Biochemist: The target is a DUF4258 domain-containing protein from the Parcubacteria group, possibly one domain of it: MSIIFTIHAKKRMIERGISRNDVEKCITNPSRIFVESEKMRYFQKSFSDDTLEVVAETRGRHYIIITAYFL

The starting binder is a nanobody, numbered sequentially along its chain: QVQLVESGGGLVQAGGSLRLSCAASGRTSSIPRMGWFRQAPGKERDIVAAINMSSGNTYYADSVKGRFTISRDNAKNTVYLQMNSLKPEDTAVYYCNALIRIGGPGDLGVSWGQGTQVTVSS

The predicted pose of the binder on its target:
Amino acid sequence: MSIIFTIHAKKRMIERGISRNDVEKCITNPSRIFVESEKMRYFQKSFSDDTLEVVAETRGRHYIIITAYFL
Amino acid sequence: QVQLVESGGGLVQAGGSLRLSCAASGRTSSIPRMGWFRQAPGKERDIVAAINMSSGNTYYADSVKGRFTISRDNAKNTVYLQMNSLKPEDTAVYYCNALIRIGGPGDLGVSWGQGTQVTVSS
């Protein structure tokens, strides 16, 4: 499964201090996965104080990262 | 399933304020996160603000920090978005979104509201 970042996602990750490695860890070892549809998933990885949420589109064997943020 | 009912949108002059509400109803065991997304004409839908319903931790897009406030009422499964100092670039359809748990651990889903129009005139 490969991970592809959109221009929008890259911009937001830079603004928010989120690395590609953070996203990769969230995708590969999530705490929870919320499924919107066959094509859209929300991955969460919980830490002691906050949660990384990654919004991804599934296309074949790829995850296309739409956006990411801590909350 | 879970239904999200939005209210509070409308037309407002630049510099004005609006308060959006989103109430969740239906079958759920919990709602871990609620939030607001918006989509302006010709643009992609983007997050505005979100709140972890358990911890109260929040996220705000840089474009709205200091102007918008998300808050929660866990007793009503409701979130609010207080929008102050509105600008024409805030014009968009605002969508409520929730991450939900329906029963068991594997029943994790996402629900969207129908959207409410916010129009800020200059």

How does it sit?

Structural biologist: Every structure and binding effect here is predicted by computation, with no experimental measurement. The binder's CDR3 lies along the target's strand from R32 to E36, while its CDR2 reaches target R16, D49, Y69 and L71. Binder R33 forms a salt bridge with target E53, and binder D46 with target R12.

Biochemist: The first round edits CDR2. What does Y59S do?

Structural biologist: The predicted effect is negative. Binder Y59 hydrogen-bonds to target R16 and rests against both R16 and Y69. Serine trades those contacts for a backbone hydrogen bond to target F70 and contact with L71, which probably cannot make up for the ring.

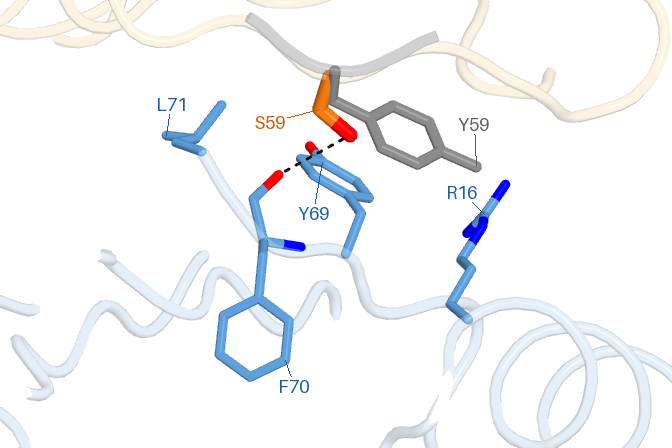
Y59S near target R16, Y69, F70 and L71, with the old side chain gray, the new one orange and target residues blue. Throughout, dashed lines are the polar contacts of just the one model drawn; some don't hold up in repeat predictions, and the text doesn't count them.

Biochemist: And Y59H?

Structural biologist: The predicted effect is neutral, so tyrosine stays. Histidine loses the hydrogen bond to target R16 but still lies against R16 and Y69, suggesting that the ring matters more than the bond.

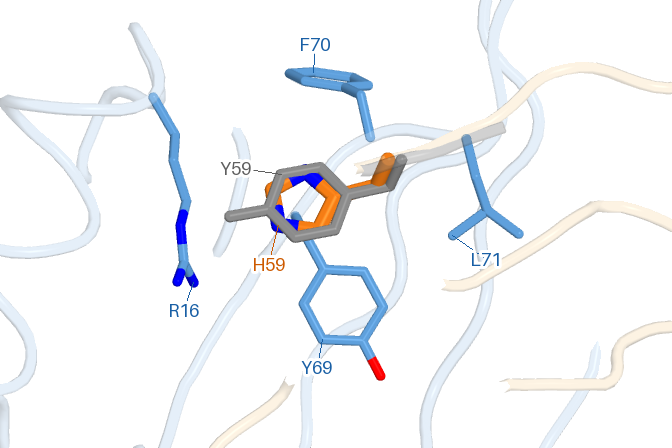
Y59H with target R16, Y69, F70 and L71.

Biochemist: What about N52R, also in CDR2?

Structural biologist: Its predicted effect is strongly negative. Binder N52 only grazes target T51 and L71, yet with arginine the complex cannot be placed reliably. There may be no room for a long, charged side chain.

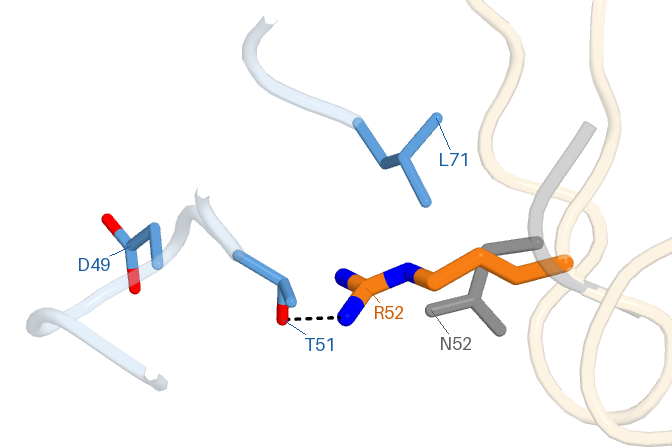
N52R beside target D49, T51 and L71.

Biochemist: Next comes T58W/L108F/G109R, spanning CDR2 and CDR3.

Structural biologist: The predicted effect is positive, and this becomes the working design. Binder F108 gives up leucine's contact with target I33, but keeps R32, F34 and the backbone hydrogen bond to V35. Binder W58 and R109 remain at the fringe, like their predecessors.

Nearby, binder V110 gains packing and a backbone hydrogen bond with target V35, binder N97 bonds to target Y42, and binder R101 no longer sits close to the like charge of target R32. CDR3 seems to pair better with the strand, though no single edit can take the credit.

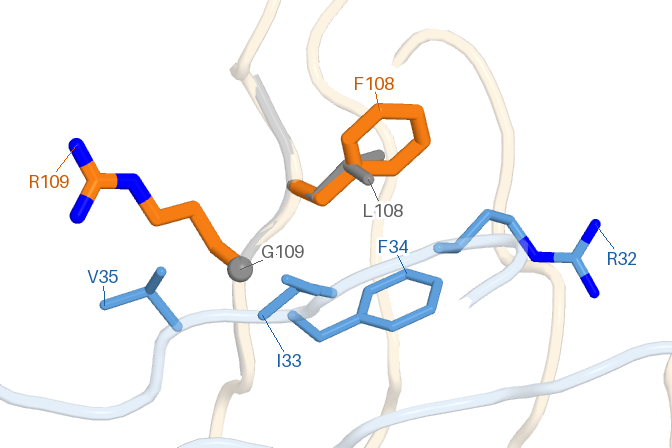
L108F and G109R along target R32, I33, F34 and V35.

Biochemist: How does R33K fare in CDR1?

Structural biologist: The predicted effect is large and negative. Lysine keeps the salt bridge to target E53 and lies against that residue, but loses arginine's contact with target L71. Charge alone appears insufficient; arginine's longer reach and flat tip may let it serve both partners.

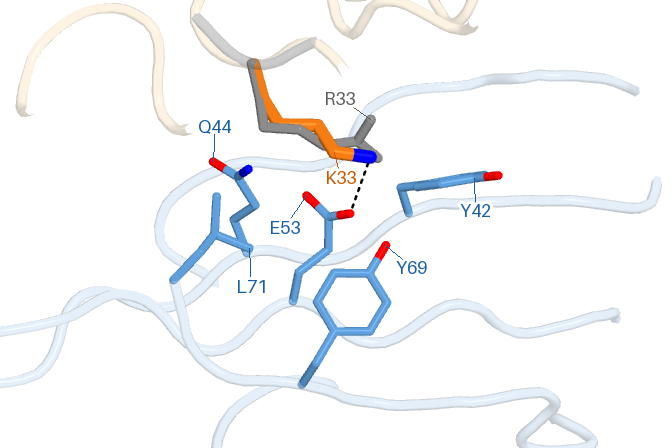
R33K among target Y42, Q44, E53, Y69 and L71.

Biochemist: And N57D/F108G?

Structural biologist: Sharply negative in the prediction, with no dependable binding arrangement. Binder N57 hydrogen-bonds to the backbone of target D49, and aspartate would bring a negative charge near that acidic residue. Glycine removes the ring covering target R32 and F34. Either could be responsible.

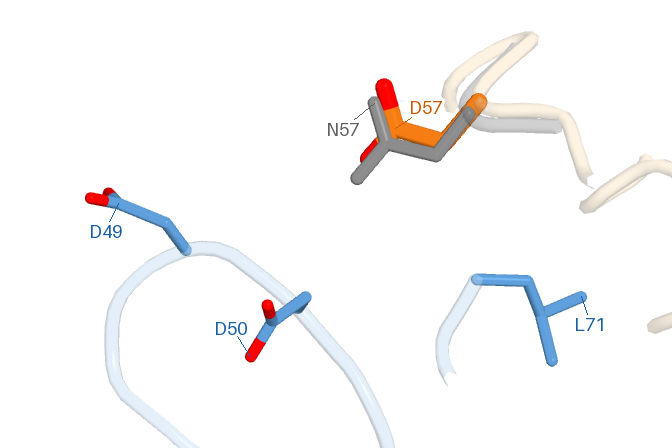
N57D near target D49, D50 and L71, with the variant overlaid on the earlier design's pose.

Biochemist: What happens when Y59H returns, now in the working design?

Structural biologist: Again the predicted effect is neutral, and tyrosine remains. As before, histidine preserves the packing against target R16 and Y69 without the hydrogen bond.

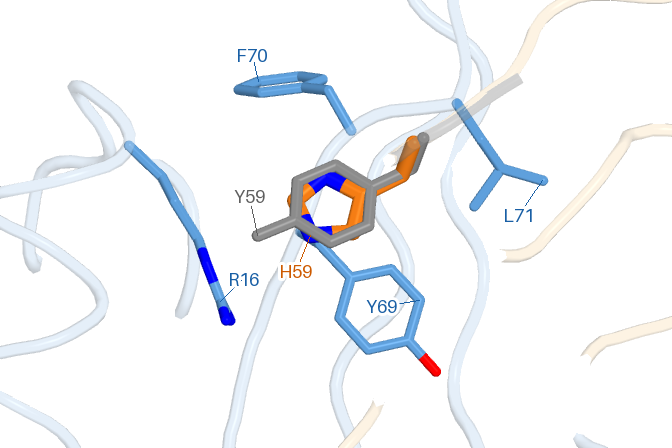
Y59H in the working design, beside target R16, Y69, F70 and L71.

Biochemist: Then I51L/V110L?

Structural biologist: That pair has a strongly negative predicted effect, leaving the binder's placement uncertain. Binder I51 only brushes target L71, whereas V110 nestles among target F34, V35, E36 and Y42. Valine suits an extended backbone, and a longer leucine might disturb the pairing with V35, but the edit at 51 could also contribute.

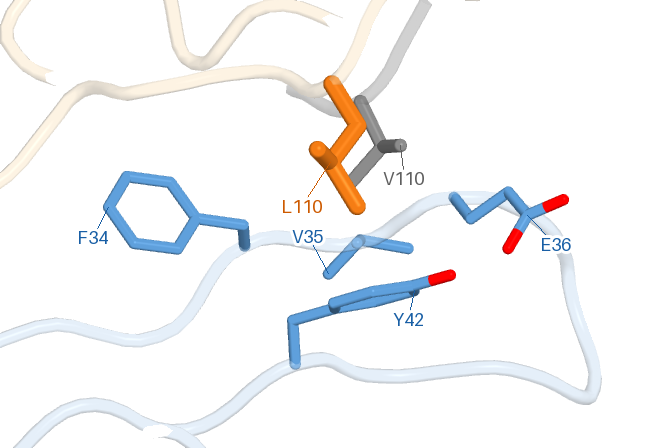
V110L against target F34, V35, E36 and Y42.

Biochemist: What does Y59F/R109L give?

Structural biologist: A positive predicted effect, and both edits enter the working design. Binder F59 sheds the hydroxyl and its bond to target R16 while staying against R16 and Y69. Binder L109, like arginine, only skims target F34 and V35. Both side chains become less polar, but this round cannot separate their contributions.

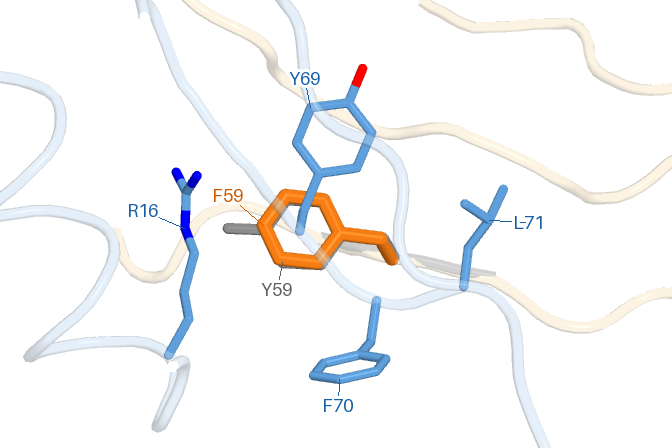
Y59F next to target R16, Y69, F70 and L71.

Biochemist: How about F59V/L99F/L109M?

Structural biologist: The predicted effect is heavily negative, and no trustworthy complex emerges. Valine removes the ring at binder 59, while phenylalanine may crowd the spot where binder L99 meets target F34 and Y42. Methionine alters a peripheral position. The blame cannot be divided among them.

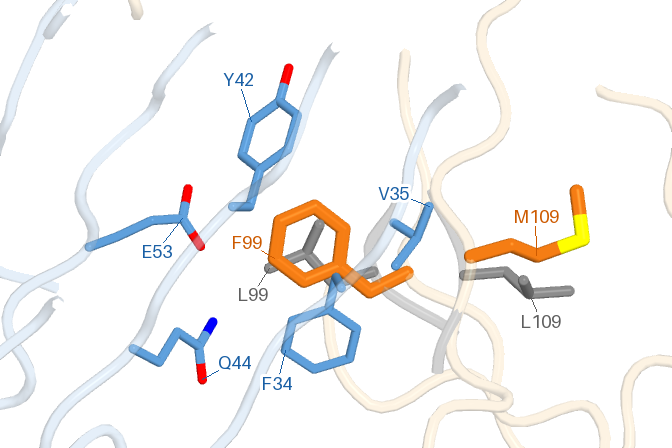
L99F and L109M with target F34, V35, Y42, Q44 and E53.

Biochemist: And I51R/W58Y/L99E?

Structural biologist: Here too the predicted effect is strongly negative, with the binding mode unresolved. Binder I51 and W58 have only glancing contacts at the target's C-terminus. Glutamate at 99 would put a charge against target F34 and Y42, a plausible cost, though arginine at 51 might also upset the nanobody's own packing.

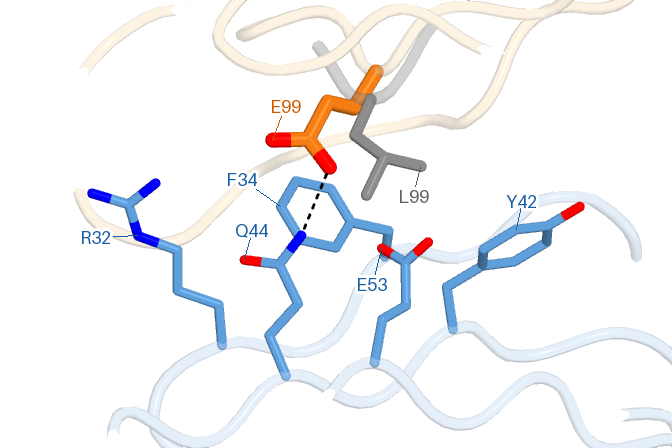
L99E near target R32, F34, Y42, Q44 and E53.

Biochemist: What comes of F59R/L99I?

Structural biologist: Another large negative predicted effect, without a credible docked structure. Arginine at binder 59 would face target R16, a like charge, and isoleucine changes the shape presented to target F34 and Y42. Every replacement of binder L99 so far comes with other edits, so its own tolerance is uncertain.

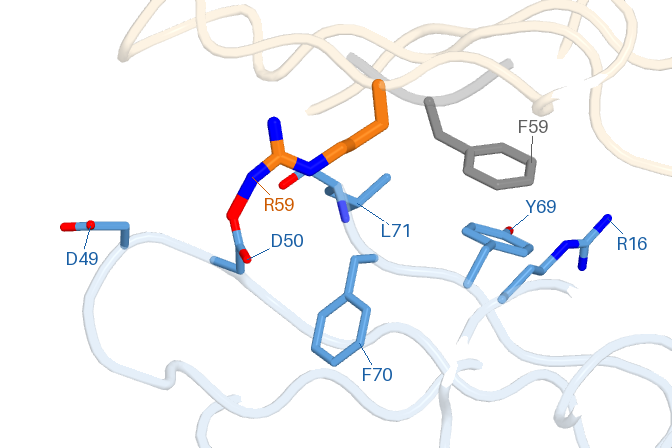
F59R with target R16, D49, D50, Y69, F70 and L71.

Biochemist: And F59H alone?

Structural biologist: The predicted effect is negative. Both rings touch target R16 and Y69, so the contacts do not explain it. Histidine matches tyrosine in earlier rounds but trails phenylalanine, which suggests a preference for a nonpolar ring.

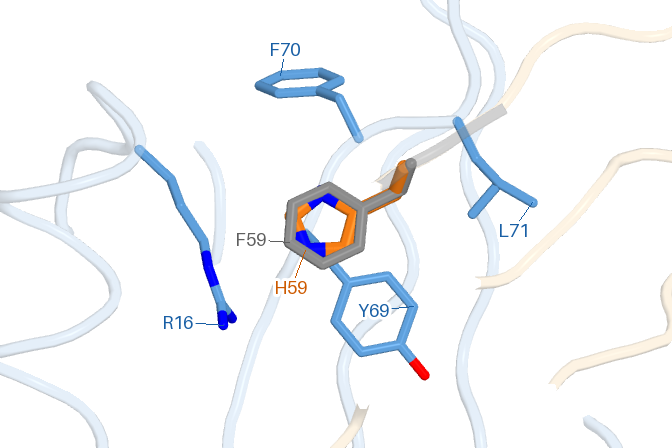
F59H beside target R16, Y69, F70 and L71.

Biochemist: Back in CDR3, what does R101D do?

Structural biologist: Its predicted effect is positive, and the working design takes it up. Binder R101 has no consistent target contact by now, and aspartate only just reaches target R32. No salt bridge appears, but reversing the charge near that arginine plausibly improves the longer-range electrostatics.

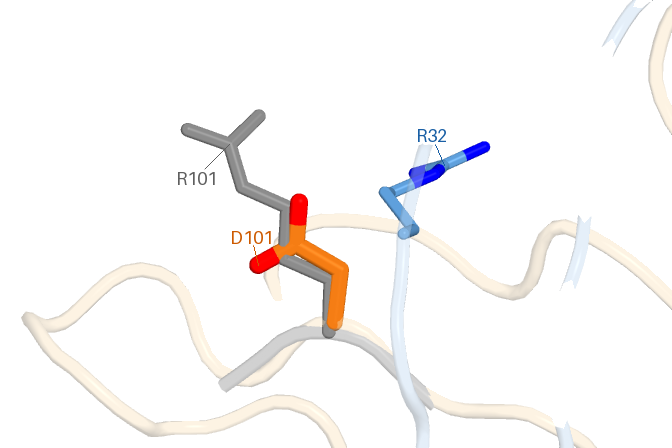
R101D and target R32.

Biochemist: What about F108W?

Structural biologist: The predicted effect is essentially neutral, so phenylalanine stays. Tryptophan retains the contacts with target R32, F34 and V35 and adds a backbone hydrogen bond to I33. Binder G106 also bonds to target R32, and binder D107 settles against target I33 and V35. Why these additions bring no gain is unclear.

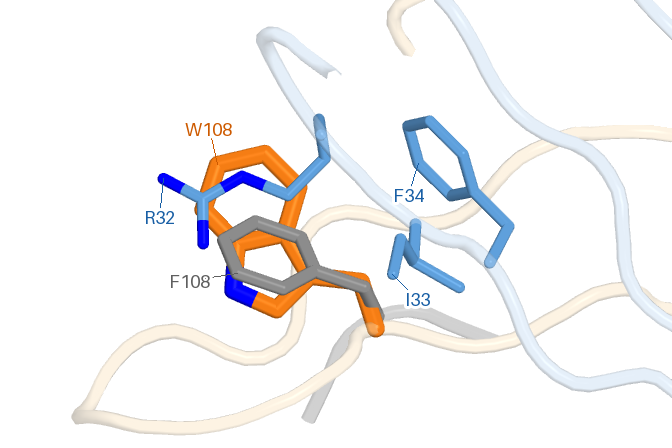
F108W over target R32, I33 and F34.

Biochemist: And N57F, in CDR2?

Structural biologist: That edit's predicted effect is negative. Phenylalanine leans on target D49, but loses asparagine's hydrogen bond to that residue's backbone and its contact with target L71. A small side chain that can donate a hydrogen bond seems the better fit.

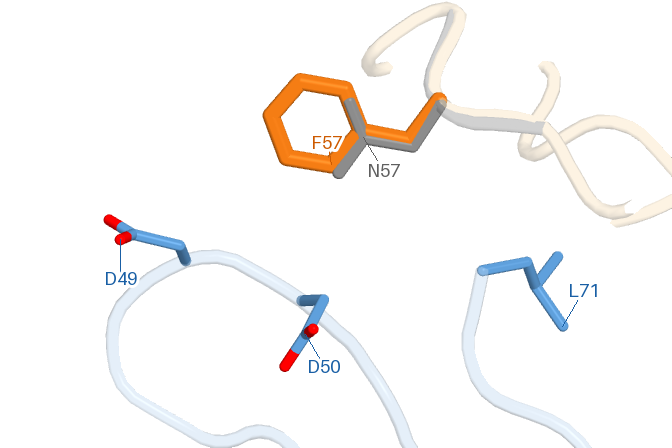
N57F near target D49, D50 and L71.

Biochemist: How does I100G/F108L/L109D fare?

Structural biologist: The predicted effect is strongly negative, and the binder adopts a different pose. Binder 100 loses its light contact with target F34. Binder L108 leaves the R32 to V35 stretch and merely grazes target H8, M40, I66 and T67. Binder D109 forms salt bridges with target R12 and R16 and hydrogen bonds with H8 and T67. Those attractive polar contacts apparently do not repay the loss of the original strand pairing.

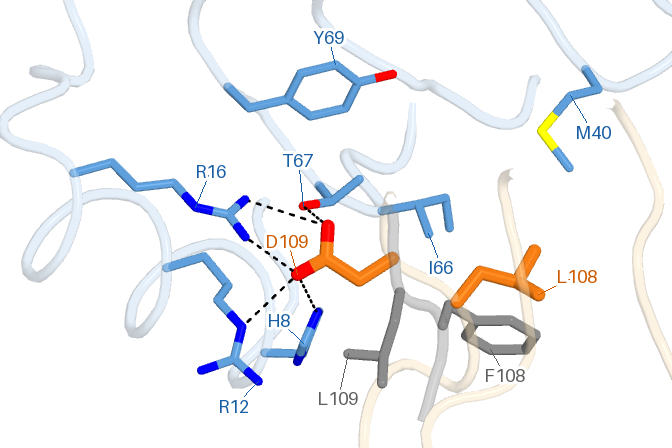
L109D and F108L with target H8, R12, R16, M40, I66, T67 and Y69, the earlier binder overlaid on the variant's pose.

Biochemist: And P32L/A50V/F108L?

Structural biologist: The prediction shows a large negative effect. Binder L32 and L108 still touch target R32 and F34, and binder V50 gains packing against target Y69 and L71. However, binder 108 and V110 both lose their backbone hydrogen bonds to target V35, V110 loses its packing there, and binder L99 parts from target Q44. Extra bulk at 32 or 50 may pry the strands apart. Leucine at 108 need not do so by itself, since it makes the V35 bond in the starting design.

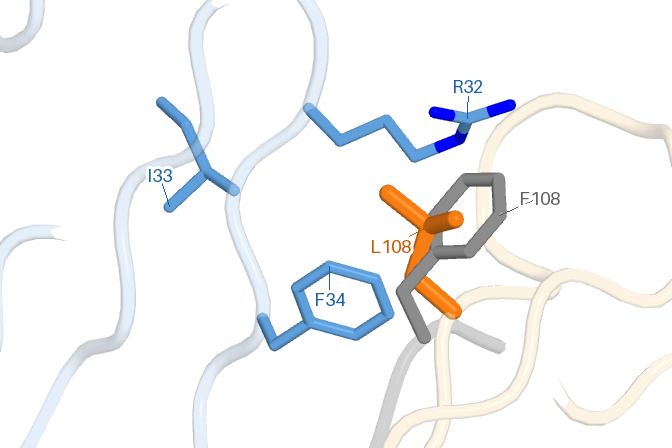
F108L beside target R32, I33 and F34.

Biochemist: What does F59Y do?

Structural biologist: The predicted effect is negative. Tyrosine restores the hydrogen bond to target R16 and keeps the packing against R16 and Y69. This edit isolates the hydroxyl, whose bond perhaps fails to offset the cost of taking it out of water. Phenylalanine stays.

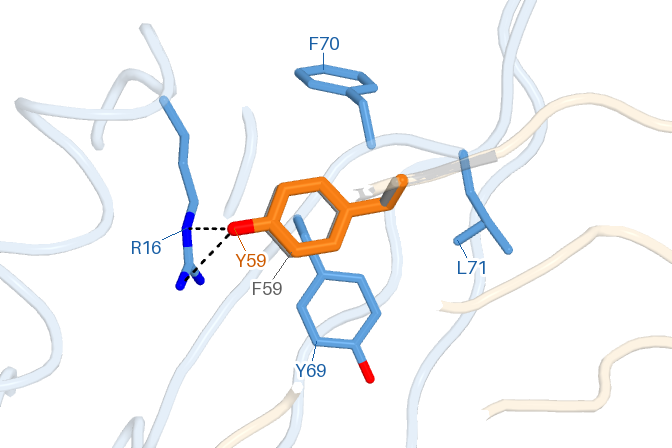
F59Y with target R16, Y69, F70 and L71.

Biochemist: Which design comes out best overall?

Structural biologist: The one carrying T58W/Y59F/R101D/L108F/G109L. It is predicted to be far better than the start, with a confidently modelled interface. Its sequence is: QVQLVESGGGLVQAGGSLRLSCAASGRTSSIPRMGWFRQAPGKERDIVAAINMSSGNWFYADSVKGRFTISRDNAKNTVYLQMNSLKPEDTAVYYCNALIDIGGPGDFLVSWGQGTQVTVSS

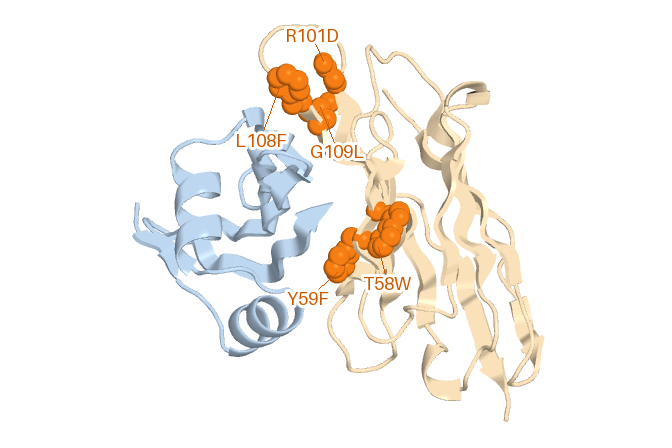
The final complex, with the target pale blue, the binder pale orange and side chains that differ from the start as orange spheres.

Biochemist: So what does this target want from a binder?

Structural biologist: The predictions favor a CDR3 paired with the backbone of target V35 through binder 108 and 110. Around that pairing, they favor an aromatic residue at 108 and proline at 32 against target R32 and F34, with valine at 110 and leucine at 99 against F34 and Y42. The support for those choices comes mostly from combined edits.

Single edits give clearer evidence for arginine at binder 33 spanning target E53 and L71, asparagine at 57 for the backbone of target D49, a nonpolar ring at 59 against target R16 and Y69, and aspartate over arginine at 101 near target R32. Framework contacts persist from binder D46, I47 and W112 to target R12, Y69 and E36, respectively, but go untested, as does the like-charge pairing of binder D62 with target E15.

The predictions argue against arginine at binder 52, lysine at 33, phenylalanine at 57, and small or polar residues at 59. They also disfavor combinations that gain contacts elsewhere at the expense of the pairing with target V35.